Scientist: The target is an NTF2 domain-containing protein from Linum: MEEQVETLGKSFVDHYYHLFDADRSSLSSLYQPTSMLTFEGQKFVGAADITAKLRGLPFDQCKHAVSTIDSQAAAATGGIVVFVSGSLHLLGEEHPLRFSQVMFHLLPTIHGTFFVQNDIFRLNYG

The starting nanobody, numbered sequentially along its chain, is: QVQLQQSGGGLVQAGGSLRLSCAASGRTINYGYIGWFRQAPGKEREFVGGINLRNGKTTYADSVRGRFTISRDDAKATVYLQMNSLKPEDTAVYYCATPNMFVSDVGEESFGIWGQGTQVTVSS

Predicted starting complex, target first:
Amino acid sequence: MEEQVETLGKSFVDHYYHLFDADRSSLSSLYQPTSMLTFEGQKFVGAADITAKLRGLPFDQCKHAVSTIDSQAAAATGGIVVFVSGSLHLLGEEHPLRFSQVMFHLLPTIHGTFFVQNDIFRLNYG
Amino acid sequence: QVQLQQSGGGLVQAGGSLRLSCAASGRTINYGYIGWFRQAPGKEREFVGGINLRNGKTTYADSVRGRFTISRDDAKATVYLQMNSLKPEDTAVYYCATPNMFVSDVGEESFGIWGQGTQVTVSS
Repeated sequence: MEEQVETLGKSFVDHYYHLFDADRSSLSSLYQPTSMLTFEGQKFVGAADITAKLRGLPFDQCKHAVSTIDSQAAAATGGIVVFVSGSLHLLGEEHPLRFSQVMFHLLPTIHGTFFVQNDIFRLNYG
Repeated sequence: QVQLQQSGGGLVQAGGSLRLSCAASGRTINYGYIGWFRQAPGKEREFVGGINLRNGKTTYADSVRGRFTISRDDAKATVYLQMNSLKPEDTAVYYCATPNMFVSDVGEESFGIWGQGTQVTVSS
């Protein structure tokens, strides 16, 4: 059970950042109308507004290098909570940025797939 | 990596029965969804039925409701399509498929992994 949650969390993170870095418009397929993103304190609701925000970031050629993934079952809902931290590498920038996804909160659909209900992103300045 | 291996098709007379199998490799089948589709010659592929692998709930297209039953064997990582009271109109290539695990809405376009297809022929 717990090993399945860890495996699902890692698979999600790999999938999410692959899309973010290579095909960002496809991220809309991960969200529902009730989904919320908080990006550096600014809130966006719904797949269209969330995707528009992410596509508008000045990260045209970027790579997320994941350092830490922590996953927990959210047993009451059948969901999964995932924390991520790592480095964000931008083309033409000598020094990577530090980031964390404070959490992804994944919920099951009626078909047993998962979507992102909550998404909180922070750059970590040091 | 998930792969779907199908078996169990063939030729049967009208009124007969067949059971199709869809064996998943590369993961357990207690998460996600397996859908069954079929395509007759010259026609568009259509949904037949599916099963939510998390809770076991099944759904069926109207054309097969009451005649087809979807079940699973978790130990064998296999989903079955039991087809009873077969009609010549059920003649088609049958496919099982699974959507990407991380998708907010499941439609035919979200199915990214497909079995190889199994021919079912129902003679009159």

Colleague: All structures and binding effects here are model predictions, so experiments might show something different.

Scientist: How does predicted affinity change with Y31R/Y33I in the binder?

Colleague: It falls sharply, and the starting design remains the incumbent. Binder Y31 rests against target Q4, L8 and F114, and binder Y33 against target H111. The mutant cannot be placed reliably, and neither mutation can be blamed separately.

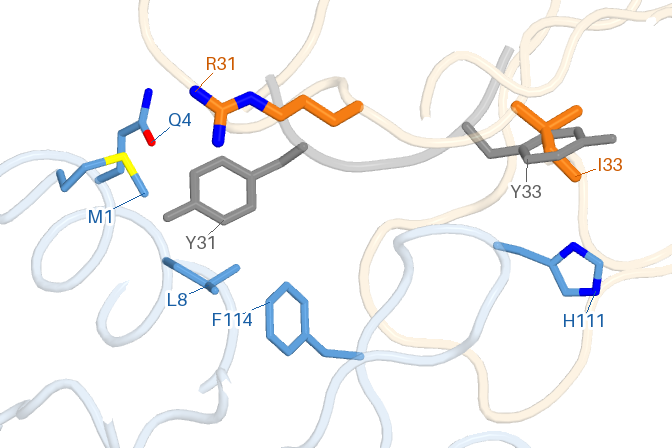
Y31R/Y33I near target Q4, L8, H111 and F114, with old side chains gray, new ones orange and target residues blue. The close-ups each come from a single predicted structure, whose polar contacts are dashed; the text goes by what most predictions agree on, which may be fewer bonds.

Scientist: Does M101K leave affinity intact?

Colleague: No, predicted affinity drops, so methionine stays. Lysine keeps the backbone hydrogen bond to target F114 and adds a salt bridge to target E3, but gives up methionine's nonpolar packing against L8 and F114. Binder T28 and R54 also lose contacts. The new charge pair apparently cannot cover those losses.

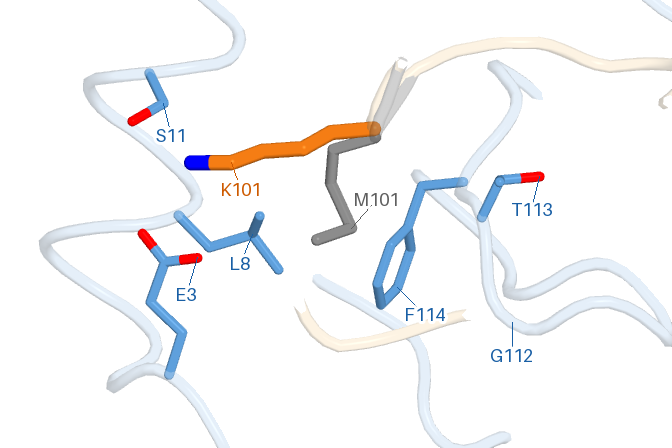
M101K beside target E3, L8 and F114.

Scientist: Consider N30D/R54N. Does it raise, lower or preserve binding?

Colleague: It lowers predicted binding and is dropped. Binder position 30 loses its hydrogen bond and packing with target Q4. Position 54 trades contact with target P108 for packing and a hydrogen bond at target G112, while binder G32 loses its backbone bond to that glycine. Either mutation could be responsible.

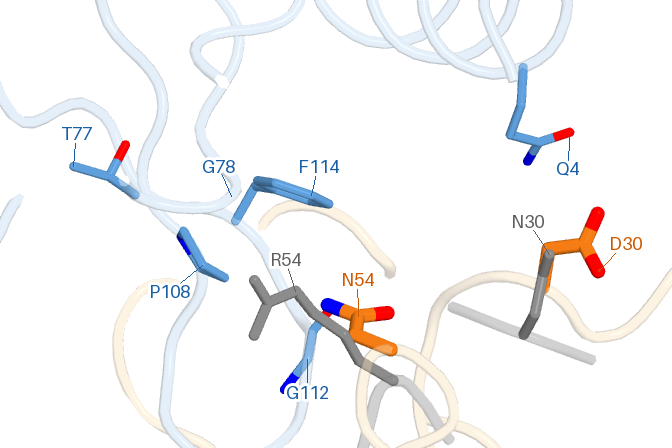
N30D/R54N with target Q4, P108 and G112.

Scientist: In the model, does N52D tighten or loosen the complex?

Colleague: It greatly loosens the modelled complex, so asparagine stays. Binder N52 hydrogen-bonds to the backbone of target I110 and lies against H111. The mutant has no dependable placement, but aspartate lacks the amide's hydrogen-bond donor, which this site may need.

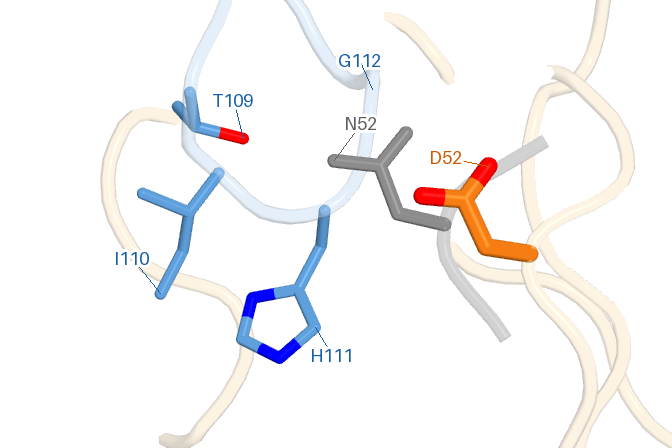
N52D beside target I110, H111 and G112.

Scientist: Describe the change in predicted affinity from P99V/S104A/D105M.

Colleague: It rises, making this design the incumbent. Binder V99 meets target T113 as proline did. A104 loses serine's side-chain hydrogen bonds but keeps its backbone bonds to target S29 and Q32 and its fit against target L30, Y31 and F115. M105 grazes target Q32, where aspartate had no steady contact.

CDR1 contacts also shift: binder I29 reaches target Q4 and T7, binder N30 moves its hydrogen bond from Q4 to S11, and binder T28 and Y31 lose contacts. No single mutation can take the credit.

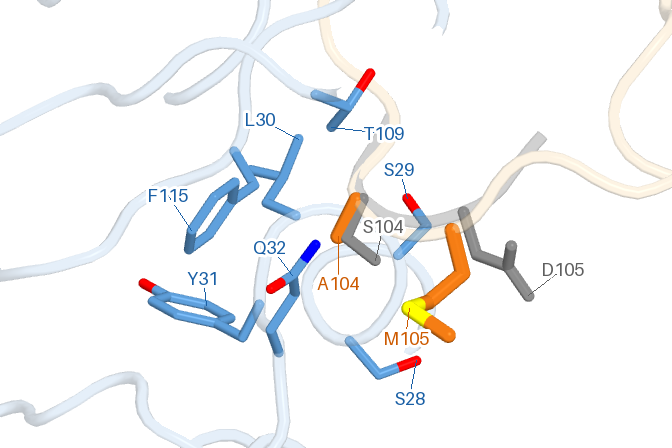
S104A/D105M near target S29, L30, Y31, Q32 and F115.

Scientist: Does affinity survive Y33I/F102A intact?

Colleague: No, predicted affinity drops steeply, and the incumbent stands. Binder Y33 touches target H111, while F102 nestles among target S11, F12, H15 and F114. Removing both rings plausibly strips away important packing, though the mutant's placement is too uncertain to confirm that.

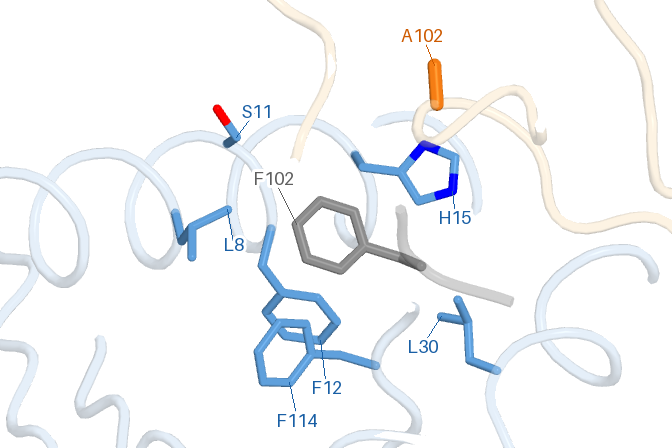
F102A laid onto the incumbent's pose, near target S11, F12, H15 and F114.

Scientist: Take F102L alone. Is binding raised, lowered or preserved?

Colleague: Predicted binding is much lower, with no trustworthy bound arrangement, so phenylalanine stays. Leucine is also hydrophobic, which suggests that the site around target F12, H15 and F114 needs the size or flat face of the ring.

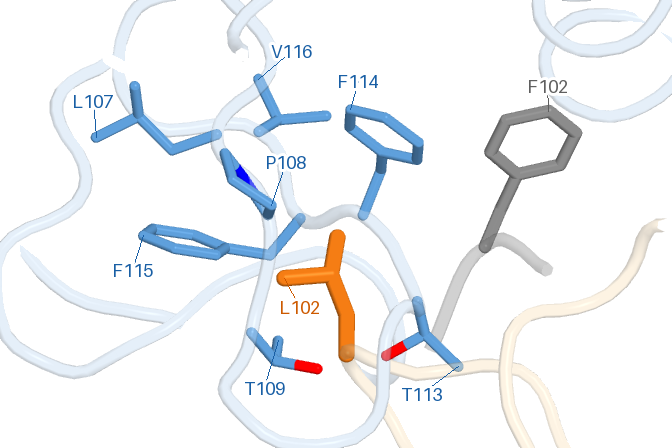
F102L laid onto the incumbent's pose, with target T113, F114 and F115.

Scientist: Does G32A tighten or loosen the modelled complex?

Colleague: It tightens it in the model, and A32 is carried forward. The binder's glycine only brushes target H111 and G112 in the incumbent, whereas alanine sits against G112 and T113. Its methyl group probably fills a small gap.

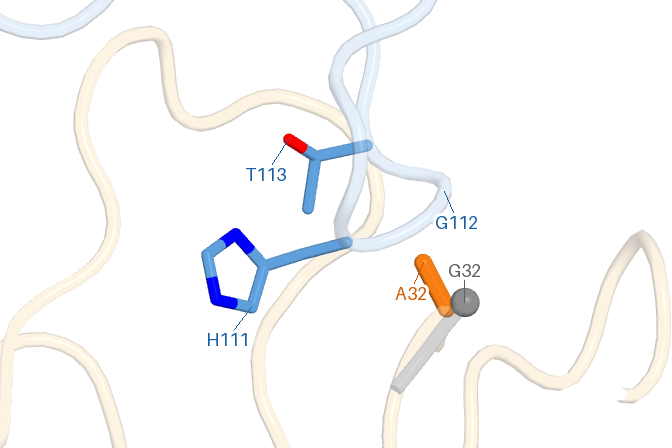
G32A beside target H111, G112 and T113.

Scientist: What happens to predicted affinity with R54Q?

Colleague: It falls, so arginine stays. Binder R54 now lies against target G112 and F114; glutamine keeps only the G112 contact. Binder N30 also loses its hydrogen bond to target S11. Arginine's reach may matter, consistent with the shorter asparagine also missing F114.

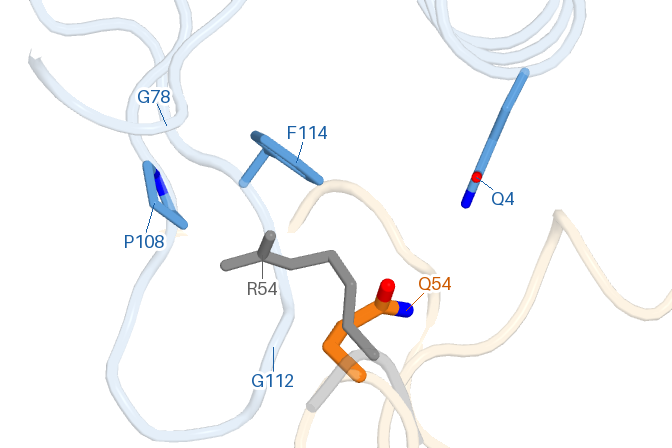
R54Q near target P108, G112 and F114.

Scientist: Does N52L/F102W/A104I leave affinity intact?

Colleague: No, predicted affinity drops heavily, and all three are discarded. Leucine cannot make binder N52's hydrogen bond to target I110. Tryptophan may crowd the site by target F12, and isoleucine the space by target L30 and F115. Without a reliable structure, these remain guesses.

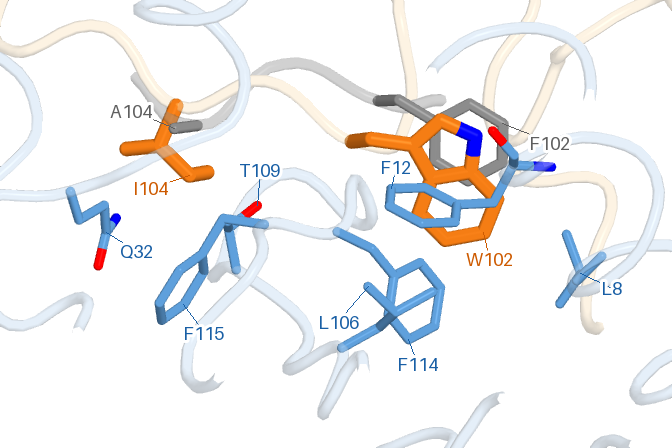
F102W/A104I among target L8, F12, Q32, F114 and F115.

Scientist: Consider N100H. Does it raise, lower or preserve binding?

Colleague: It raises predicted binding and joins the incumbent. The binder's asparagine only skims target H15 and T113, while histidine settles against H15. Its ring probably offers a broader surface to this part of the helix.

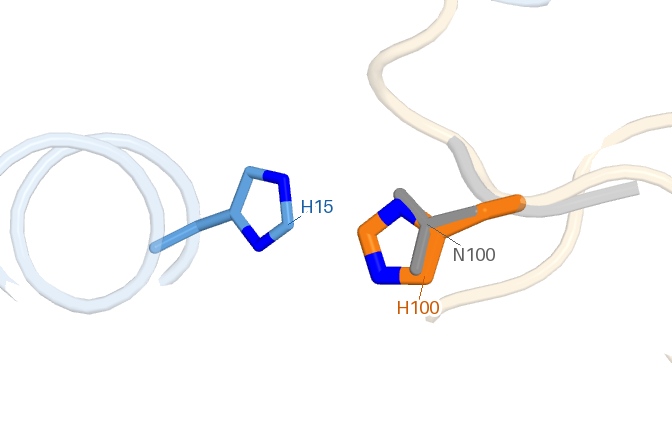
N100H beside target H15.

Scientist: Is the modelled complex tighter or looser with V106G?

Colleague: Much looser in the prediction, so valine stays. Binder V106 leans on target H111, which glycine hardly reaches. Lost packing is a likely cause, and glycine may also make CDR3 more flexible and costlier to order on binding.

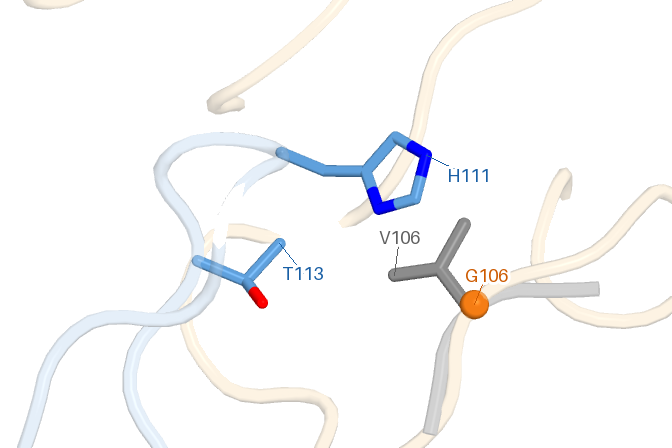
V106G near target H111 and T113.

Scientist: Describe what M101F does to predicted affinity.

Colleague: It falls a long way, and the incumbent stands. Phenylalanine keeps the contact with target L8 and the backbone bond to F114 but loses methionine's packing against F114. Binder N30's hydrogen bond to target S11 also disappears. A rigid ring may fit poorly here, though the contacts do not fully explain so large a fall.

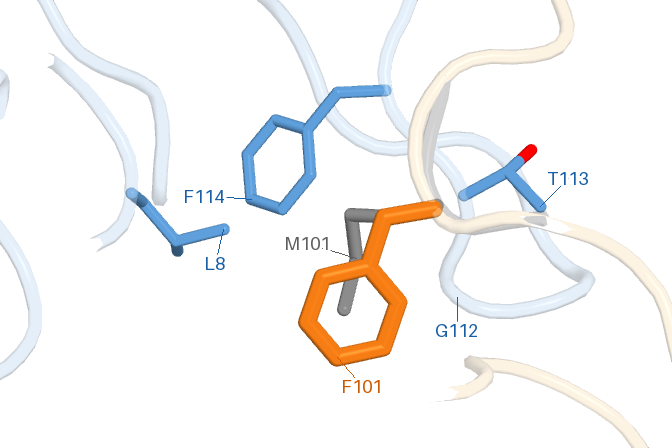
M101F beside target L8, T113 and F114.

Scientist: Does N30D/M101K leave affinity where it is?

Colleague: No, predicted affinity actually increases, and this design becomes the incumbent. Binder D30 gives up asparagine's hydrogen bond to target S11, and K101 now bonds to that serine. The lysine loses methionine's packing against target F114, but keeps the backbone bond and the L8 contact and forms a salt bridge to target E3. Binder F102 also gains contact with target L8.

Both mutations appear in earlier losing designs, so the gain may depend on their pairing, on the mutations adopted since, or on both.

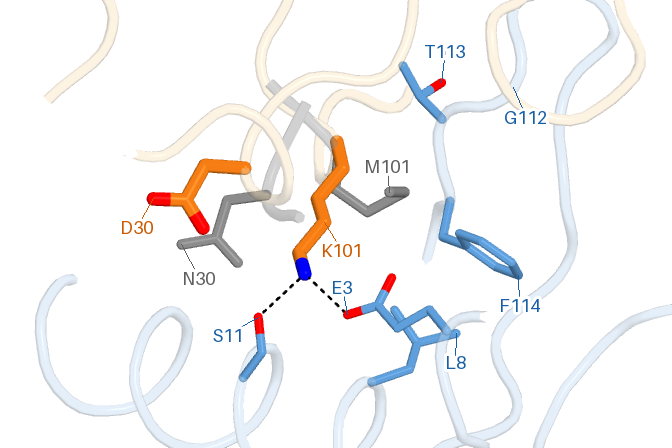
N30D/M101K with target E3, L8, S11 and F114.

Scientist: Consider I29T/H100S/F102G. Does binding rise, fall or hold?

Colleague: Predicted binding falls drastically, and the design is set aside. In the incumbent, binder I29 meets target E3, H100 meets target H15, and F102 sits among target L8, S11, F12, H15 and F114. The mutant cannot be positioned with confidence. Losing the F102 ring could be enough, judging by F102L, but all three side chains shrink together.

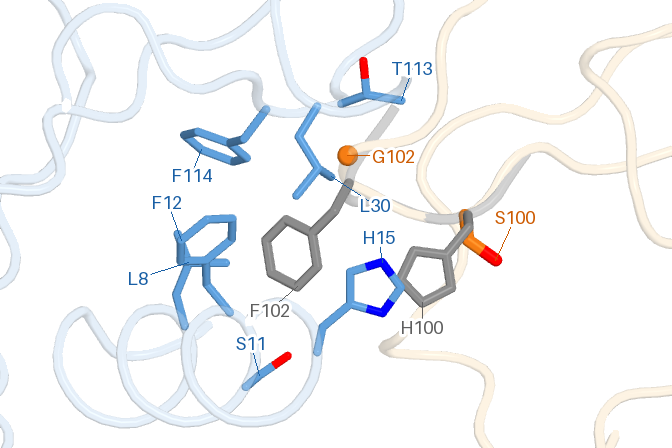
H100S/F102G laid onto the incumbent's pose, near target L8, F12, H15 and F114.

Scientist: Which design is best overall?

Colleague: The one carrying N30D/G32A/P99V/N100H/M101K/S104A/D105M. It is predicted to bind far better than the start, with a confidently modelled interface. Its sequence is: QVQLQQSGGGLVQAGGSLRLSCAASGRTIDYAYIGWFRQAPGKEREFVGGINLRNGKTTYADSVRGRFTISRDDAKATVYLQMNSLKPEDTAVYYCATVHKFVAMVGEESFGIWGQGTQVTVSS

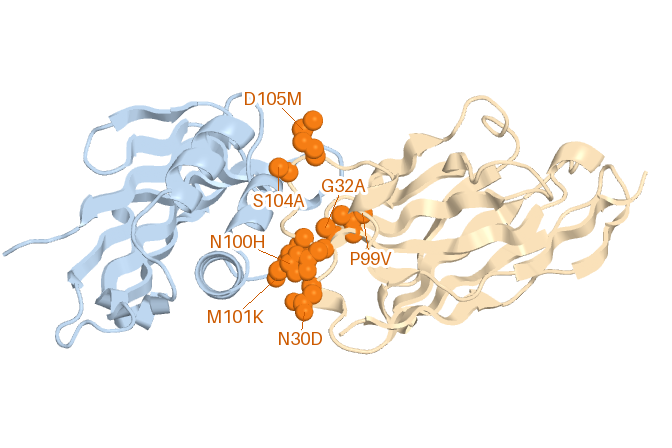
The whole final complex, with the target pale blue, the binder pale orange and side chains that differ from the start as orange spheres.

Scientist: What does this target want from a binder?

Colleague: The predictions favor a CDR3 whose backbone, at positions 101, 103 and 104, hydrogen-bonds to target T113, F114, S29 and Q32. Against the target's helix, they favor phenylalanine at binder 102 and histidine at 100. Position 101 suits a long, flexible chain, with lysine winning only in the later design alongside D30. Position 104 accommodates a small residue.

Around target I110 to F114, they favor alanine at binder 32, a hydrogen-bonding asparagine at 52, a long arginine at 54 and valine at 106. They disfavor leucine at 102, phenylalanine at 101, aspartate at 52, glutamine at 54 and glycine at 106. Binder Y31 and Y33 also look worth keeping, though that evidence comes only from combined mutations.